# Editing a minibinder against a LysR-type helix-turn-helix protein

The target is an HTH lysR-type domain-containing protein from the Citrobacter freundii complex.

Target sequence: MKDINFDFKQLQAFLAVIDTGSFTAAARKLNVTQSSISQQVANLEVGLNTALVNRSQRPIQMTIAGQALYPLGKKLLITVFTCKNISMQ

Starting binder: SEEESKKEKLEELLESSPEQTEDELEIILMFFKRFDKEILQNIMKQFNKMMHQIKKMFNKVEKNKDVPPEDKEKLRKRLDHMEEIDELLKAIAQ

Every structure here, and every verdict on binding, is computed rather than measured.

1. Does binding get better or worse with arginine in place of Leu13, tyrosine in place of Asn42, histidine in place of Phe47 and tryptophan in place of Gln53? Far worse, the prediction says. Previously, binder Asn42, Phe47 and Gln53 met target Leu48, Leu76 and Phe8, respectively. The variant cannot be placed reliably, so contacts cannot single out a cause.

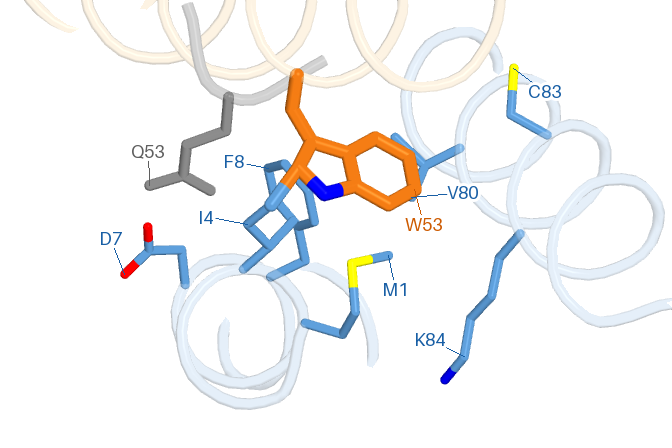
Tryptophan in place of Gln53 near target Phe8, with the old side chain gray, the new one orange and target residues blue. The close-ups each come from a single predicted structure, whose polar contacts are dashed; some don't hold up in repeat predictions, and the text doesn't count them.

2. Is the binder weaker with arginine in place of Glu24, methionine in place of Phe47, aspartate in place of Val67 and alanine in place of Ile85? Yes, it is predicted to be much weaker. Again, no dependable pose emerges. One plausible problem is that binder position 24 turns positive where it had a salt bridge to target Lys75.

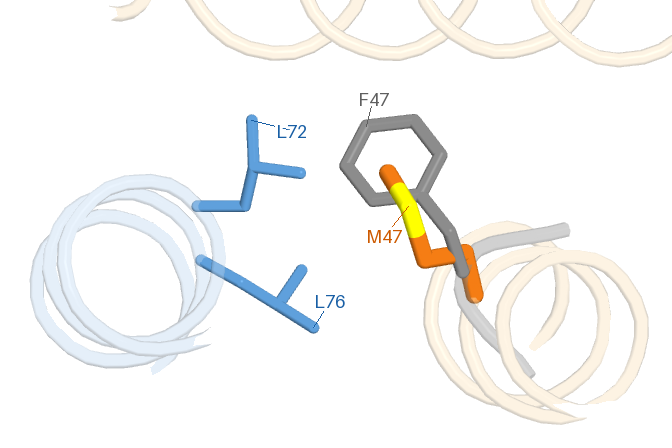
Methionine in place of Phe47, with target Leu72 and Leu76.

3. What does leucine in place of Gln46 do to target engagement? It is predicted to strengthen it greatly. In the binder's third helix, glutamine rested against target Leu48, while leucine also reaches Leu69. A nonpolar side chain probably suits this greasy patch better. The variant becomes the current lead.

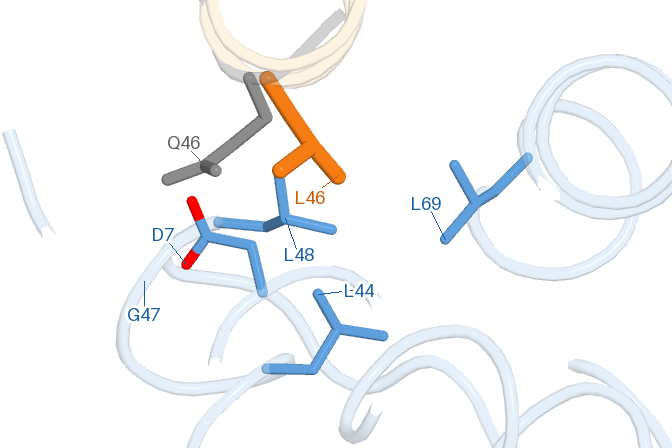
Leucine in place of Gln46, with target Leu48 and Leu69.

4. Does histidine in place of Glu38 help or hurt? Neither, in the prediction. The hydrogen bond to target Asn49 disappears, while binder Lys49 gains a salt bridge to target Asp7. The lost bond may be dispensable or compensated for. The current lead stays.

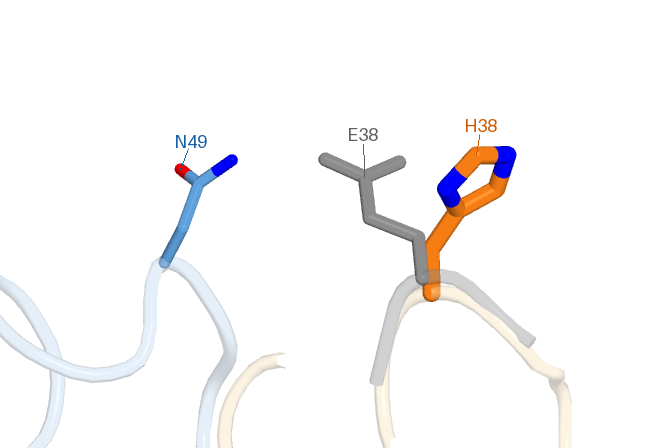
Histidine in place of Glu38, with target Asn49.

5. Is the current lead weakened by glutamine in place of Leu46, leucine in place of Phe47, tyrosine in place of Lys49 and arginine in place of Gln53? Yes, predicted binding falls sharply. Binder position 46 loses target Leu69, and position 47 loses Leu72. New contacts with target Ile4 and Phe6 apparently cannot compensate, though undoing the leucine from trial 3 may account for much of the drop.

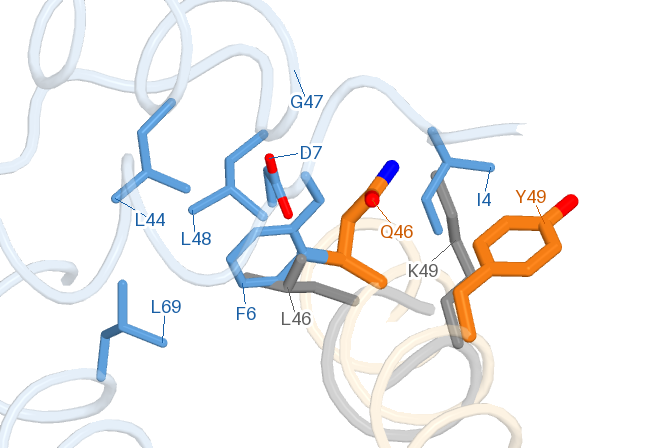
Glutamine in place of Leu46 and tyrosine in place of Lys49, with target Ile4, Leu48 and Leu69.

6. How should tryptophan in place of Ile39 affect engagement? The model expects it to weaken. The large ring adds target Thr50 and Ala68 to the existing Ala65 contact, but binder Phe32 leaves target Leu72. The extra bulk may disturb neighboring packing.

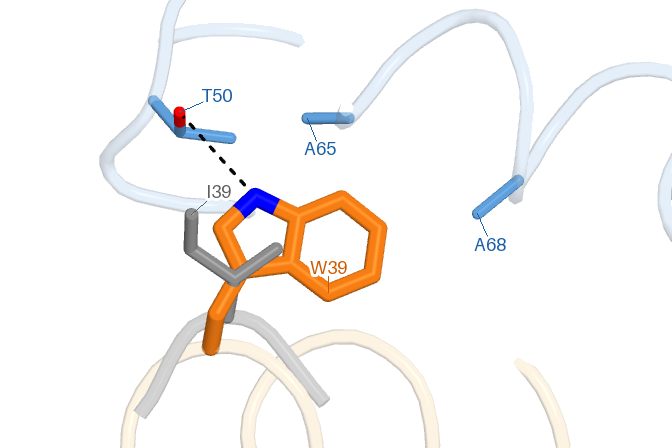
Tryptophan in place of Ile39, with target Thr50, Ala65 and Ala68.

7. Is binding better or worse with threonine in place of Ile54? Worse, by prediction. Isoleucine, in the binder's third helix, lies against target Leu76, Thr79 and Val80. Threonine loses Leu76, probably because it is shorter, and brings a hydroxyl into mostly nonpolar surroundings.

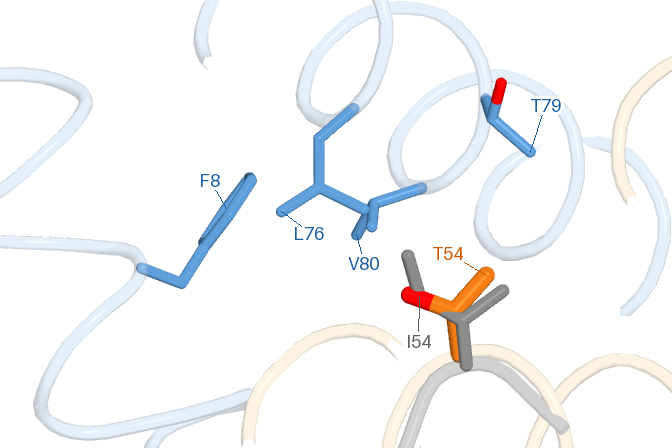
Threonine in place of Ile54, with target Leu76, Thr79 and Val80.

8. Does the binder lose ground with glutamine in place of both Glu24 and Phe31, tyrosine in place of Phe32 and valine in place of Leu46? Yes, its modelled binding is weaker. The salt bridge to target Lys75 becomes a hydrogen bond, and binder position 32 releases target Ala68 and Leu72. Valine touches target Phe6 but misses Leu69. Any of these could contribute.

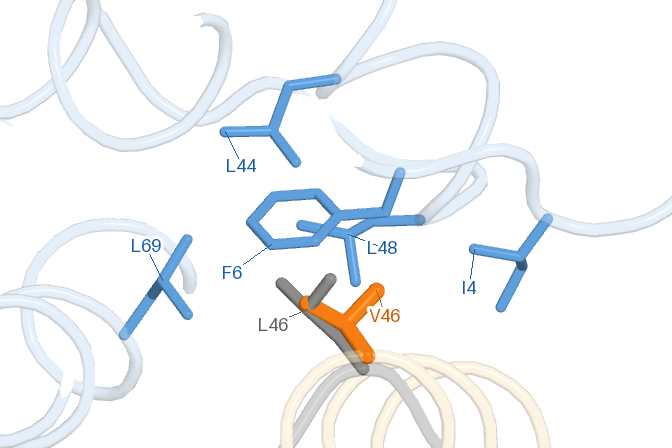
Valine in place of Leu46, with target Phe6, Leu48 and Leu69.

9. What follows from asparagine in place of Ile54? Much weaker predicted engagement. Like threonine, it keeps target Thr79 and Val80 and loses Leu76. Those contacts do not explain the steeper fall, but an amide may be costlier to bury.

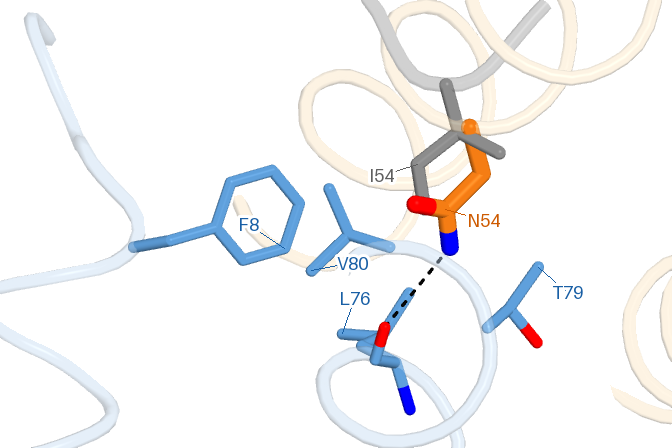
Asparagine in place of Ile54, with target Leu76, Thr79 and Val80.

10. Does serine in place of Ile54 raise or lower binding? It lowers predicted binding greatly. Serine only grazes target Leu76 and Val80, and binder Phe32 and Phe35 both leave target Ala68. All three replacements suggest that this site needs nonpolar bulk.

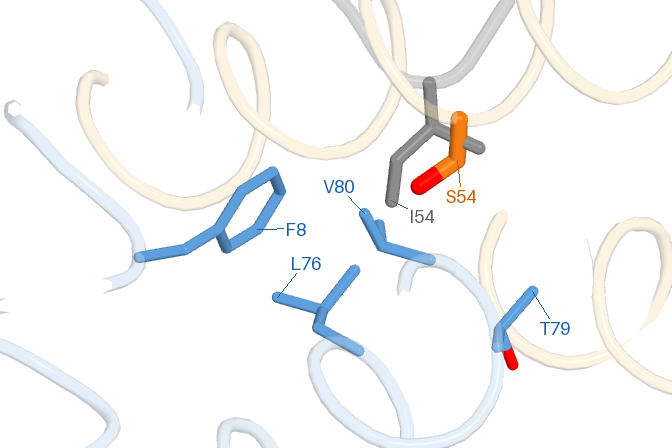
Serine in place of Ile54, with target Leu76 and Val80.

11. Is the binder worse with leucine in place of Met82? No, it is predicted to be better. From the binder's fourth helix, leucine keeps methionine's contacts with target Lys75 and Leu76 and adds Thr79. Its branched shape may fit more snugly. This variant is now the current lead.

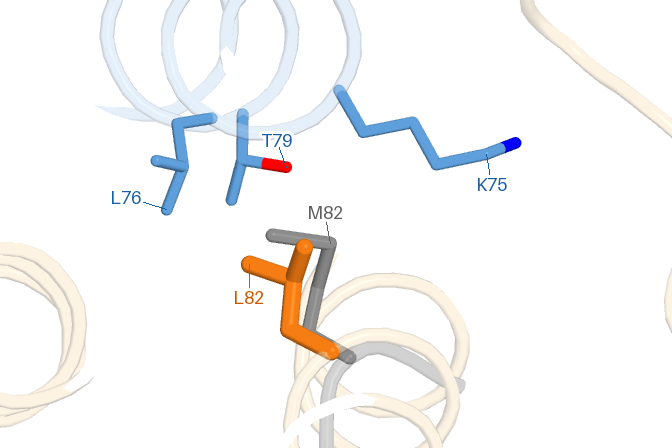
Leucine in place of Met82, with target Lys75, Leu76 and Thr79.

12. What happens to engagement with glycine in place of Asn42? The model expects essentially no change. Asparagine lay against target Leu48 and hydrogen-bonded to its backbone, whereas glycine hardly reaches it. That bond seems inessential, although a new backbone bond between binder Leu14 and target Lys75 may offset it. The edit is not kept.

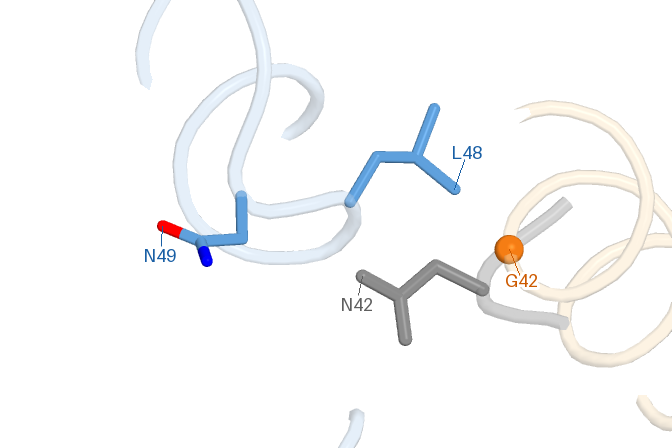
Glycine in place of Asn42, with target Leu48 and Asn49.

13. Does binding improve or decline with leucine in place of Phe35, phenylalanine in place of Ile43, asparagine in place of Asp71 and valine in place of His81? It improves, in the prediction. Isoleucine only brushed the target, whereas the larger ring settles against its Leu48, Ala65 and Leu69. Binder Leu35 trades target Ala68 for Ala65, Asn71 eases off target Ile86, and Val81 touches target Lys75 without histidine's hydrogen bond. No edit is isolated, and all four enter the current lead.

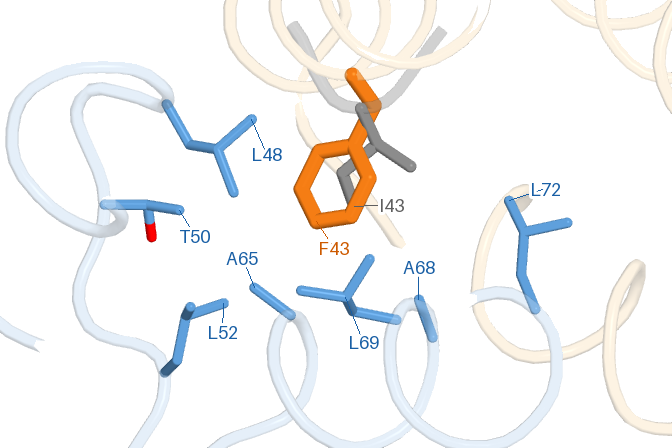
Phenylalanine in place of Ile43, with target Leu48, Ala65 and Leu69.

14. Is binding poorer with arginine in place of Glu24, lysine in place of both Phe32 and Met57, and glutamate in place of Lys49? Yes, the calculation says so. Two charge reversals remove salt bridges to target Lys75 and Asp7, and binder Lys32 abandons target Ala68 and Leu72. Binder Lys57 keeps target Val80 and Cys83 but loses Lys84. The blame cannot be divided.

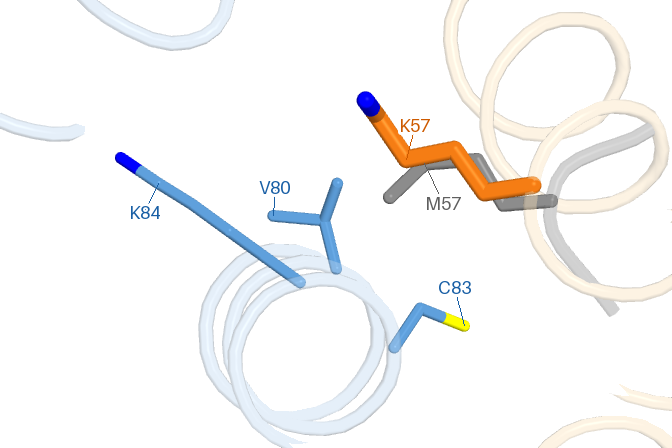
Lysine in place of Met57, with target Val80, Cys83 and Lys84.

15. How does engagement respond to glutamate in place of Lys6, asparagine in place of Phe32, lysine in place of Leu35 and tyrosine in place of Arg78? It is predicted to weaken greatly. Binder positions 32 and 35 lose their hold on target Ile64, Ala65, Ala68 and Leu72, a nonpolar stretch that probably suits polar replacements poorly. Tyrosine exchanges target Ile78 for Thr82.

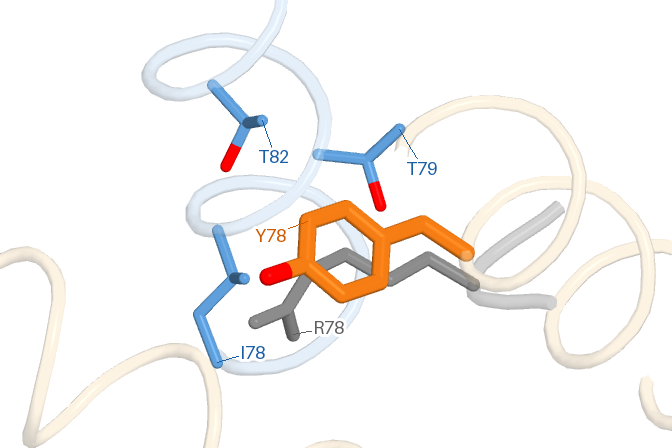
Tyrosine in place of Arg78, with target Ile78, Thr79 and Thr82.

16. Is binding better or worse with methionine in place of Leu14, tryptophan in place of Phe43, aspartate in place of Met57 and serine in place of Arg78? Far worse, as modelled. Methionine gains a firmer contact with target Thr82, but tryptophan loses target Ala65, aspartate loses Val80, and serine loses Ile78 while hydrogen-bonding to Thr79. Reduced nonpolar packing is a plausible cause.

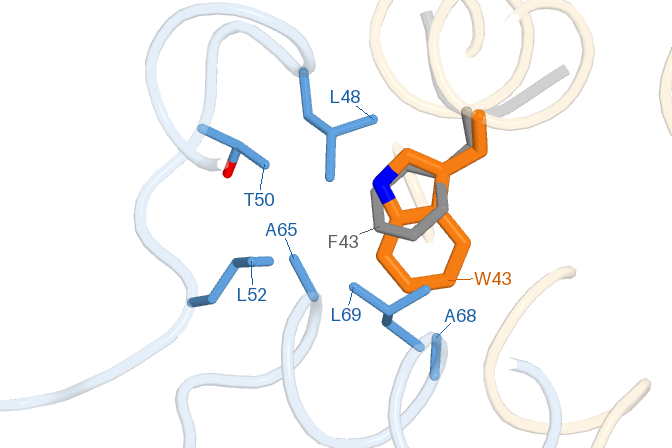
Tryptophan in place of Phe43, with target Leu48, Ala65 and Leu69.

17. Does the current lead suffer with leucine in place of both Phe32 and Met50, lysine in place of Met57 and isoleucine in place of Val61? No, predicted binding improves. Isoleucine adds target Cys83 to Ile86, and lysine still lies along target Val80 and Cys83, presumably using its hydrocarbon stem. Yet binder Leu32 loses target Leu72 and Leu50 loses target Leu11, so contacts only partly explain the gain. All four edits carry forward.

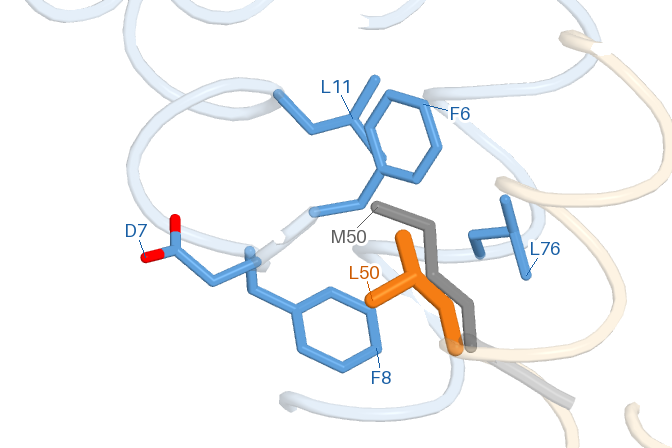
Leucine in place of Met50, with target Phe8, Leu11 and Leu76.

18. What is the effect of tyrosine in place of Leu13, lysine in place of Leu32, valine in place of Arg34 and methionine in place of Ile39? Weaker engagement is expected. Binder positions 34 and 39 keep their partners, but tyrosine leaves target Phe81 and lysine makes no lasting contact. Binder Glu24 also loses its salt bridge to target Lys75, which may add to the cost.

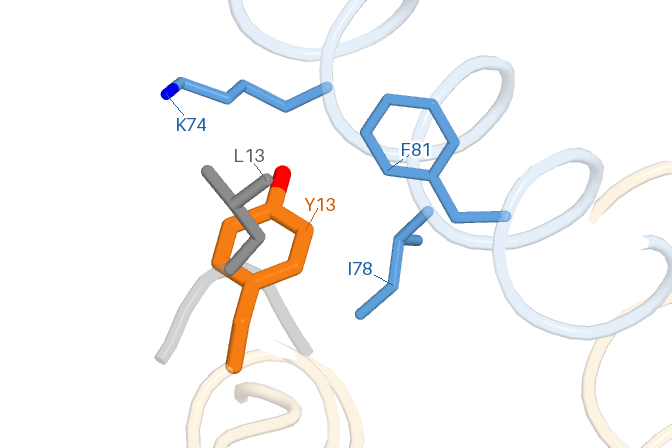
Tyrosine in place of Leu13, with the old binder overlaid on the new pose near target Lys74, Ile78 and Phe81.

19. Does binding rise or fall with valine in place of Thr21, glutamine in place of Ile39, isoleucine in place of Phe43 and lysine in place of Arg78? Neither, by prediction. Packing at binder position 43 loosens, while glutamine hydrogen-bonds to target Thr50 and binder Arg34 to target Gln67. Gains may balance losses, which cautions against crediting phenylalanine alone for trial 13. The current lead stays.

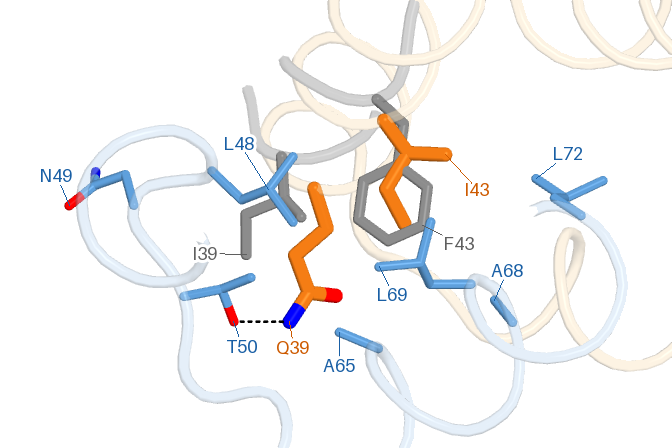
Isoleucine in place of Phe43 and glutamine in place of Ile39, with target Leu48, Thr50 and Ala65.

The best design comes from trial 17 and combines the edits of trials 3, 11, 13 and 17. It has a confidently modelled interface and is predicted to bind far better than the starting binder.

Final binder: SEEESKKEKLEELLESSPEQTEDELEIILMFLKRLDKEILQNFMKLFNKLMHQIKKKFNKIEKNKDVPPENKEKLRKRLDVLEEIDELLKAIAQ

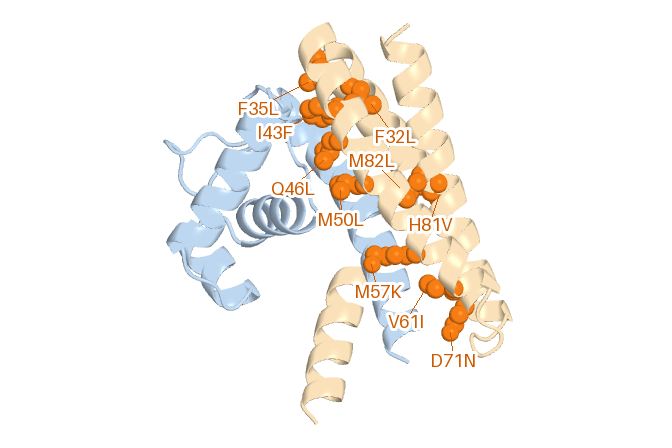
The final complex, with the target pale blue, the binder pale orange and side chains that differ from the start as orange spheres.

For this target, the predictions favor well-fitted nonpolar side chains on the binder's third and fourth helices. Single edits give the clearest evidence: binder Leu46 beside target Leu48, binder Ile54 against target Leu76, Thr79 and Val80, and binder Leu82 against target Lys75, Leu76 and Thr79.

Grouped edits more tentatively support phenylalanine at binder positions 43 and 47, nonpolar residues at 32, 35, 50 and 61, a long side chain at 57, and Glu24 opposite target Lys75. The hydrogen bonds from binder Glu38 and Asn42 each appear replaceable.

The predictions argue against small or polar residues at binder position 54, glutamine at 46 and tryptophan at 39. With less certainty, they also discourage polar residues at 32 and 35 and a positive charge at 24.